# Nanobody edits against a Marsarchaeota methyltransferase

This site asks a binder to handle mixed chemistry: a loop whose backbone offers hydrogen bonds, neighboring helices with nonpolar side chains, and charges of both signs close by. The target is the methylated-DNA--[protein]-cysteine S-methyltransferase of Candidatus Marsarchaeota group 2, and the binder is a 121-residue nanobody.

Target sequence: MVGKTYTEYYSSPIGYYQIVCDDFAVLSVKKVWGEGDSEPNDLARKCACELSEYFGGGRREFSVPVRFDVGTPFQRAVWSTLTKIPCAQTWSYKQVANSLGVKCYRAVGSACGKNPLEIIVPCHRVVDSRGLGGYSAGLDAKVYLLRLEADAVKALLKKV

Starting nanobody: QVQLVETGGGSVQAGDSLTLSCAASERIENLFSIGWYRQVPGKEREPVAALYLVLDVINYADSVEGRFTISRDNAKNTMYLRMSSLKPEDTAVYYCAAIVLTRGGRLYKYWGQGTQVTVSS

The two are predicted to dock like this:
Amino acid sequence: MVGKTYTEYYSSPIGYYQIVCDDFAVLSVKKVWGEGDSEPNDLARKCACELSEYFGGGRREFSVPVRFDVGTPFQRAVWSTLTKIPCAQTWSYKQVANSLGVKCYRAVGSACGKNPLEIIVPCHRVVDSRGLGGYSAGLDAKVYLLRLEADAVKALLKKV
Amino acid sequence: QVQLVETGGGSVQAGDSLTLSCAASERIENLFSIGWYRQVPGKEREPVAALYLVLDVINYADSVEGRFTISRDNAKNTMYLRMSSLKPEDTAVYYCAAIVLTRGGRLYKYWGQGTQVTVSS
Repeated sequence: MVGKTYTEYYSSPIGYYQIVCDDFAVLSVKKVWGEGDSEPNDLARKCACELSEYFGGGRREFSVPVRFDVGTPFQRAVWSTLTKIPCAQTWSYKQVANSLGVKCYRAVGSACGKNPLEIIVPCHRVVDSRGLGGYSAGLDAKVYLLRLEADAVKALLKKV
Repeated sequence: QVQLVETGGGSVQAGDSLTLSCAASERIENLFSIGWYRQVPGKEREPVAALYLVLDVINYADSVEGRFTISRDNAKNTMYLRMSSLKPEDTAVYYCAAIVLTRGGRLYKYWGQGTQVTVSS
């Protein structure tokens, strides 16, 4: 892939997220330790806006186009399967593997940890049978995201 | 589509205990929430207890907290409500309810048929 990428940072309640896009798709969303230099395009700004809406509890699905420019075919299949997990719900690693028709639960877990598009590809919604499992941005971030999503849906139920 | 079947209702004396069961046609761990409502004749259906499956958060109505306990058995796709220290005011039809959120963001609420609990003084 040859082409210019654009970078934007979003300051969330749990730290900065770095957004990397090209002209056509969001390529990376990752929690980072601090704000770096930014050179956003319109897509990067839109992604930051959608993240702002998500953290405010008003967005449960993302509309920005994404593309996997990294990962093995197996990893990309895992990431695509994760998008089937609804907001405020979880699947076990076994459920993800079963959806793929495979039995390699550890390989599924490893693929989740290499997710290039945090939040948009919802690896935080994958849990171990005994607990929360792991998360690349740390368990505090995982708990925050899961609680945020649950609280947002609870608020919808009160309006109904 | 989630189907819910309540069992365990009946007549008891004040101070007794009773356990309700709700069998679900879907895995409970895949739901957003599952819980209990009750309805006294002439009144609106009110929430009693709810289990939110993400992070296993449990909420109870103030009137039952400390007396009622919600639990689940994932292997049996069954939720329970253990009711202790029952009072005549707990007399009602008890309904199991489940909430599912789809990828499109739509909420679906499913109800069971209800089971009668009668508490005599």

All structures and binding effects here are computed, not measured, and may be mistaken. Numbering runs sequentially along each chain and follows no antibody scheme. Each candidate is made from, and compared with, the best design so far, called the template.

## G105E

With G105E in CDR3, predicted binding is reduced. The binder's Gly105 only grazes target Arg60 and Glu61, and the glutamate candidate has no reliable bound structure to show how it meets those opposite charges. The template keeps glycine.

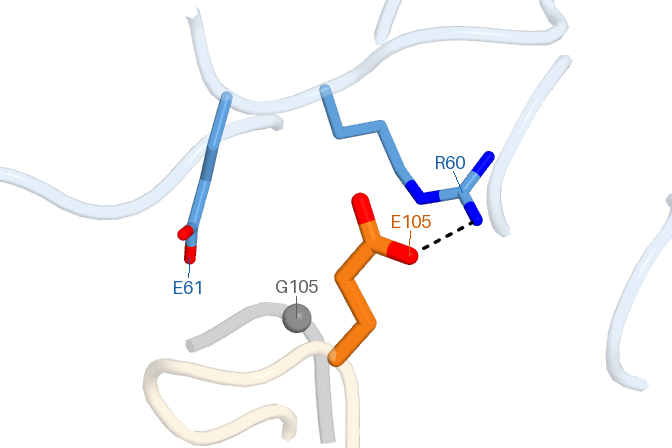
G105E beside target Arg60 and Glu61, with the old side chain gray, the new one orange and target residues blue. The close-ups each come from a single predicted structure, whose polar contacts are dashed; the text goes by what most predictions agree on, which may be fewer bonds.

## F32P

F32P in CDR1 is predicted to be strongly deleterious. The binder's Phe32 rests against target Ala88, Ala150 and Val153, spanning loop and helix, while the proline candidate cannot be placed with confidence. Losing the ring probably removes central packing, and proline may also distort the backbone. The edit is dropped.

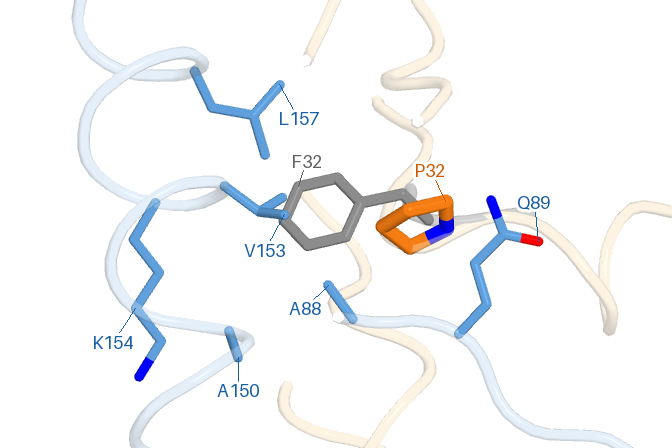
F32P with target Ala88, Gln89, Ala150, Val153, Lys154 and Leu157.

## Y52Q

Computed binding goes up with Y52Q in CDR2. The tyrosine lies against target Lys154, whereas glutamine just brushes target Ala150. Meanwhile, binder Phe32 gains packing and a backbone hydrogen bond with target Gln89, so the smaller residue may let the nanobody settle closer to the loop. This candidate becomes the template.

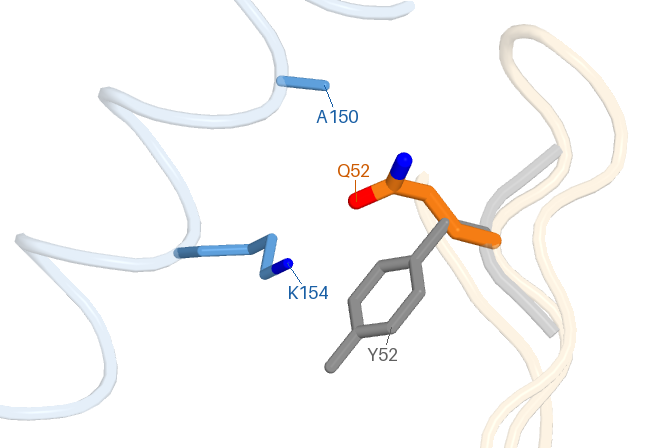
Y52Q with target Ala150 and Lys154.

## G104Y

G104Y in CDR3 leaves predicted binding essentially unchanged. Tyrosine packs against target Glu61, which glycine hardly reaches. However, binder Leu101 trades target Cys87 for Val153, and binder Arg103 loses its packing and hydrogen bond with target Thr83. The gains and losses may cancel, and the template stays as it is.

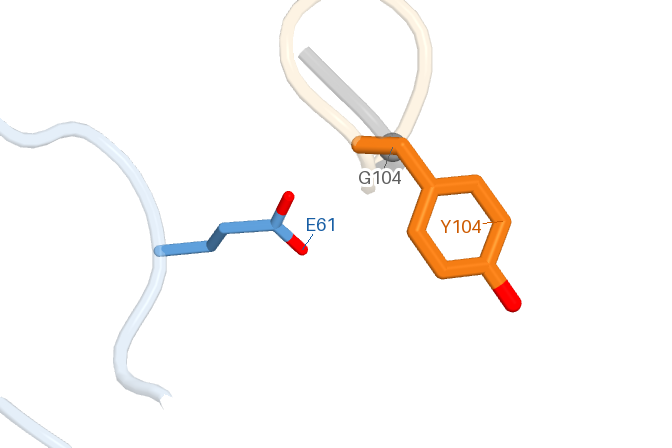
G104Y with target Glu61.

## L55T

Predicted affinity is much lower with L55T in CDR2. The binder's Leu55 sits on target Leu146 and Arg147, and no dependable complex emerges for threonine. A shorter, more polar side chain probably cannot cover this helical surface. Leucine is retained.

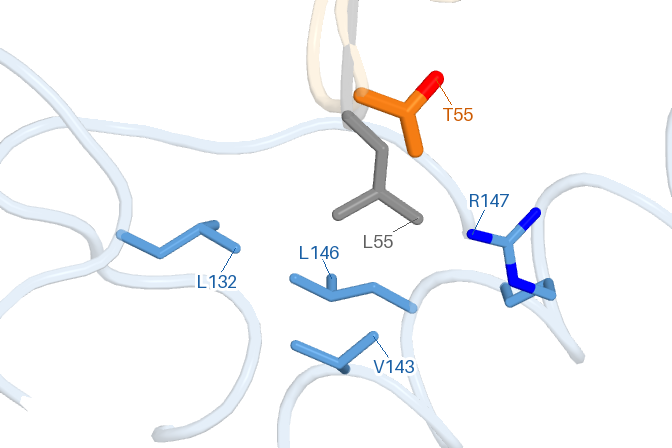
L55T laid onto the earlier design's pose, with target Leu132, Val143, Leu146 and Arg147.

## V100Y

V100Y in CDR3 is predicted to be beneficial. Valine makes only marginal contact with target Gln89, while tyrosine lies against both Gln89 and Pro86 of that loop. The ring's longer reach and broad face plausibly explain the gain, and the edit is carried forward.

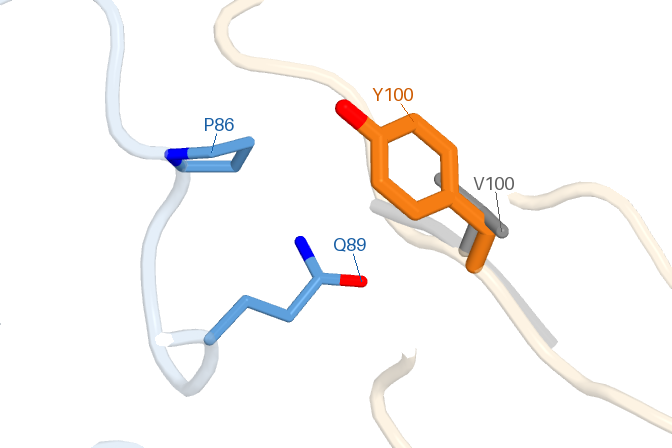
V100Y with target Pro86 and Gln89.

## V54S

With V54S in CDR2, computed binding goes down sharply. The binder's Val54 nestles among target Ala88, Gln89 and Leu146, and the serine candidate has no trustworthy placement. In this template, nothing appears to make up for the loss of nonpolar packing. Valine stays.

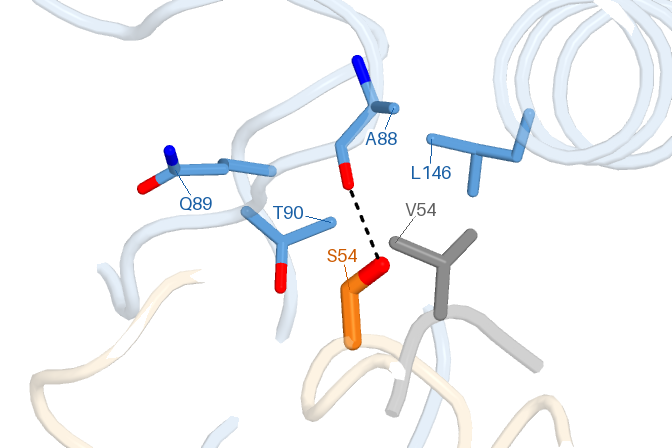
V54S with target Ala88, Gln89, Thr90 and Leu146.

## E29P

E29P in CDR1 greatly reduces predicted binding. The binder's Glu29 scarcely meets target Thr90, and the candidate's bound position is uncertain, so contacts do not explain the drop. Proline may force an unsuitable shape on CDR1. The edit is set aside.

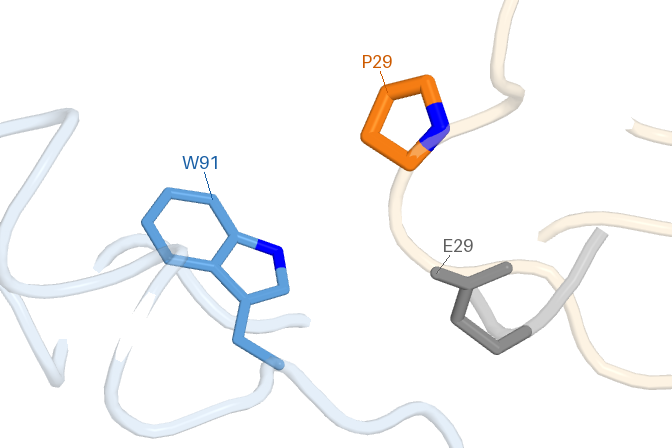
E29P laid onto the earlier design's pose, with target Trp91.

## L101P

For L101P in CDR3, predicted affinity is far lower. The binder's Leu101 packs against target Cys87 and hydrogen-bonds through its backbone to target Gln89. The candidate yields no reliable complex, but proline restricts the backbone and lacks an amide hydrogen, which could disrupt that bond along with the packing. The template keeps leucine.

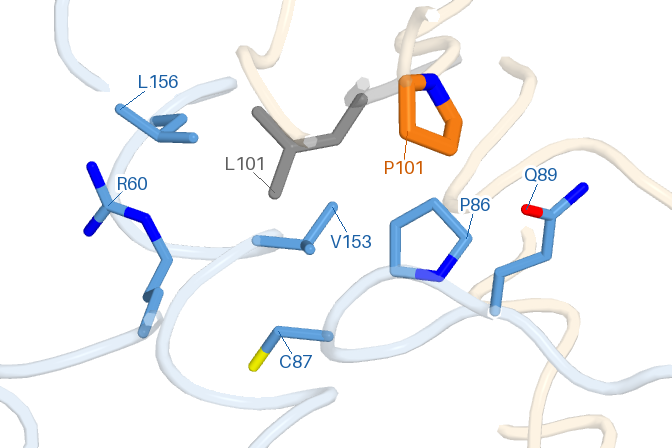
L101P with target Arg60, Pro86, Cys87, Gln89, Val153 and Leu156.

## V57E/G105D

Predicted binding is improved by V57E/G105D, in CDR2 and CDR3. The binder's Val57 has no consistent partner, whereas Glu57 forms a salt bridge with target Arg147. Binder Gly105 only skims target Leu156, while Asp105 packs and forms a salt bridge with target Arg60, despite the like charge of target Glu61 nearby. Binder Phe32 loses its packing with target Lys154.

Charge pairing probably drives the gain, though neither edit can be credited alone. The contrast with G105E could reflect aspartate's shorter reach or the help of V57E. Both edits enter the template.

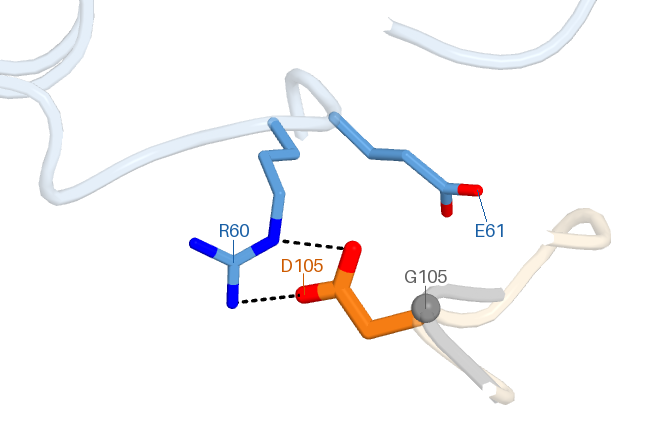
G105D with target Arg60 and Glu61.

## Y100I/L101N

The CDR3 pair Y100I/L101N is predicted to be deleterious. Binder residue 100 touches target Gln89 only lightly here, as tyrosine or isoleucine. Binder Asn101 keeps the backbone bond to Gln89 but replaces leucine's packing against target Cys87 with a hydrogen bond to that residue's backbone.

Elsewhere, binder Glu57 gains a salt bridge with target Lys154, and binder Asp105 gains packing with target Leu156. Binder Arg103 loses its salt bridge with target Glu61 and its packing with target Lys84. The losses seem to outweigh the gains, but the cost cannot be assigned to either edit. Neither is kept.

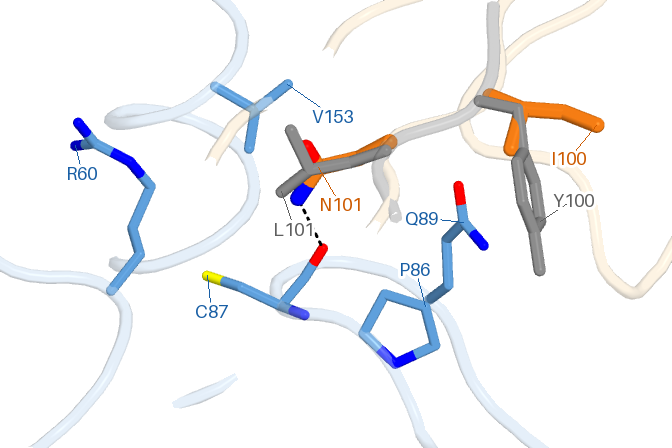
Y100I/L101N with target Arg60, Pro86, Cys87, Gln89 and Val153.

## L101S

Computed binding falls steeply with L101S. Leucine supplies packing at target Cys87 and the backbone bond to target Gln89, and the serine candidate cannot be positioned reliably. Since serine retains an amide hydrogen, the result suggests that leucine's nonpolar bulk matters in itself, consistent with the proline and asparagine candidates. Leucine remains.

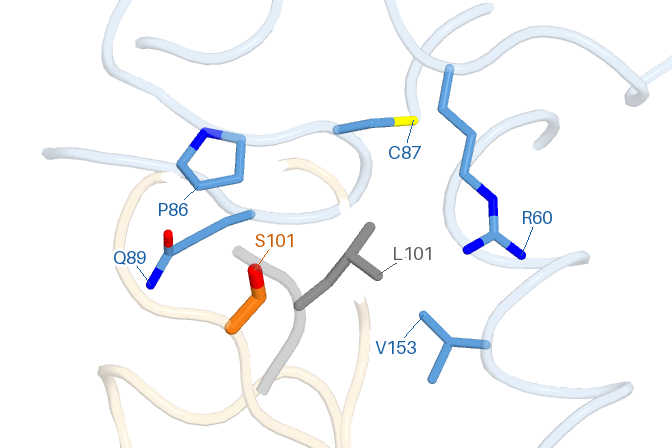
L101S with target Arg60, Pro86, Cys87, Gln89 and Val153.

## N30D

N30D in CDR1 gives much lower predicted affinity. The binder's Asn30 hydrogen-bonds to target Gln95 and the backbone of target Thr90, while aspartate makes only glancing contact with target Gln89 and Gln95. Binder Arg103 also loses its salt bridge with target Glu61. Aspartate is similar in size but is charged and lacks the amide donor, which probably accounts for the lost hydrogen bonds. The template keeps asparagine.

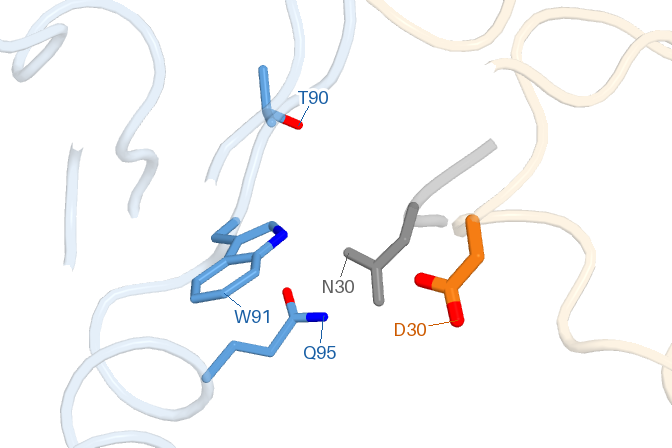
N30D with target Thr90, Trp91 and Gln95.

## F32L/D105G

With F32L/D105G, predicted binding is greatly reduced. In the template, binder Phe32 covers target Ala88, Gln89, Ala150, Val153 and Leu157 and makes a backbone bond to Gln89, while binder Asp105 pairs with target Arg60. The candidate has no dependable bound structure. The missing ring, the missing charge or both could be responsible, and both edits are discarded.

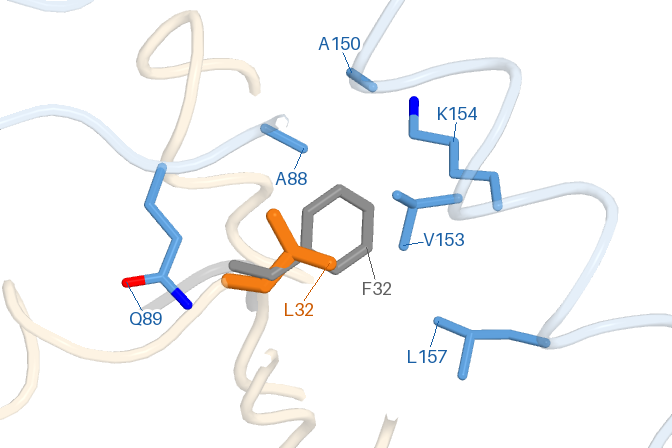
F32L with target Ala88, Gln89, Ala150, Val153, Lys154 and Leu157.

## V54S

On the current template, V54S raises predicted affinity. Valine packs against target Ala88, Thr90 and Leu146, whereas serine hydrogen-bonds to the backbone of Ala88. Binder Phe32 regains packing with target Lys154, and binder Arg103 shifts its packing from target Lys84 to Glu61.

The same edit is predicted to be strongly deleterious on the earlier template, which lacks only V57E/G105D. Perhaps the added salt bridges hold the nanobody in place well enough for serine to find its partner. The edit is kept.

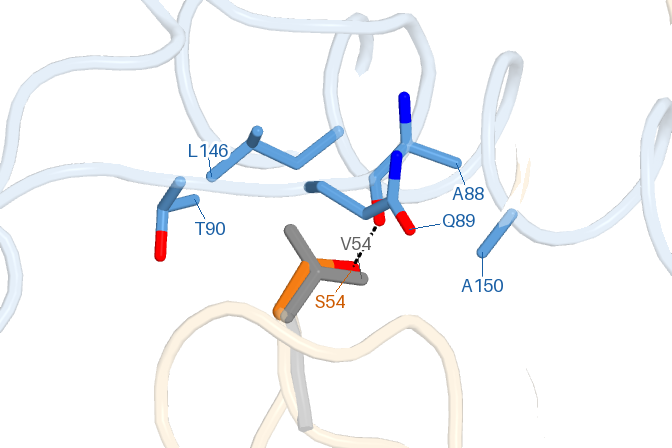
V54S with target Ala88, Gln89, Thr90, Leu146 and Ala150.

## Y52Q/V54S/V57E/V100Y/G105D

The best design overall carries Y52Q/V54S/V57E/V100Y/G105D. Its predicted binding is greatly improved over the start, and its interface is modelled with confidence.

Final nanobody: QVQLVETGGGSVQAGDSLTLSCAASERIENLFSIGWYRQVPGKEREPVAALQLSLDEINYADSVEGRFTISRDNAKNTMYLRMSSLKPEDTAVYYCAAIYLTRGDRLYKYWGQGTQVTVSS

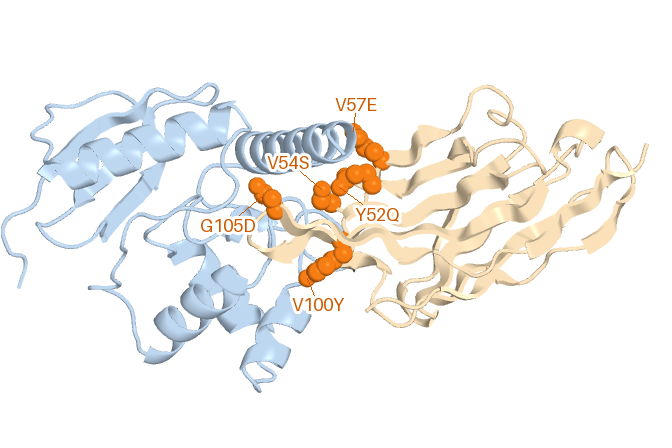
The whole final complex, with the target pale blue, the binder pale orange and side chains that differ from the start as orange spheres.

## What this target wants from a binder

The predictions favor large nonpolar side chains over the target's helices. Binder Phe32 spans the Ala88 loop and the Ala150 to Leu157 surface, and binder Leu55 covers target Leu146 and Arg147. Binder Ile99 and Leu107 also meet target Leu157, though neither is tested by an edit.

Along the target's loop, the predictions favor an amide at binder position 30, tyrosine at 100, and leucine at 101 with its backbone bond to target Gln89. Glutamine is preferred to tyrosine at binder position 52. Binder Glu57 and Asp105 are favored as a pair, the first facing target Arg147 and Lys154 and the second target Arg60. Serine at binder position 54 is favored only with that pair present, and valine otherwise.

On the binder, the predictions argue against proline at 29, 32 or 101, small polar residues at 55 or 101, aspartate at 30, and glutamate at 105 on its own. They also caution against assuming that an edit's effect carries over from one template to another.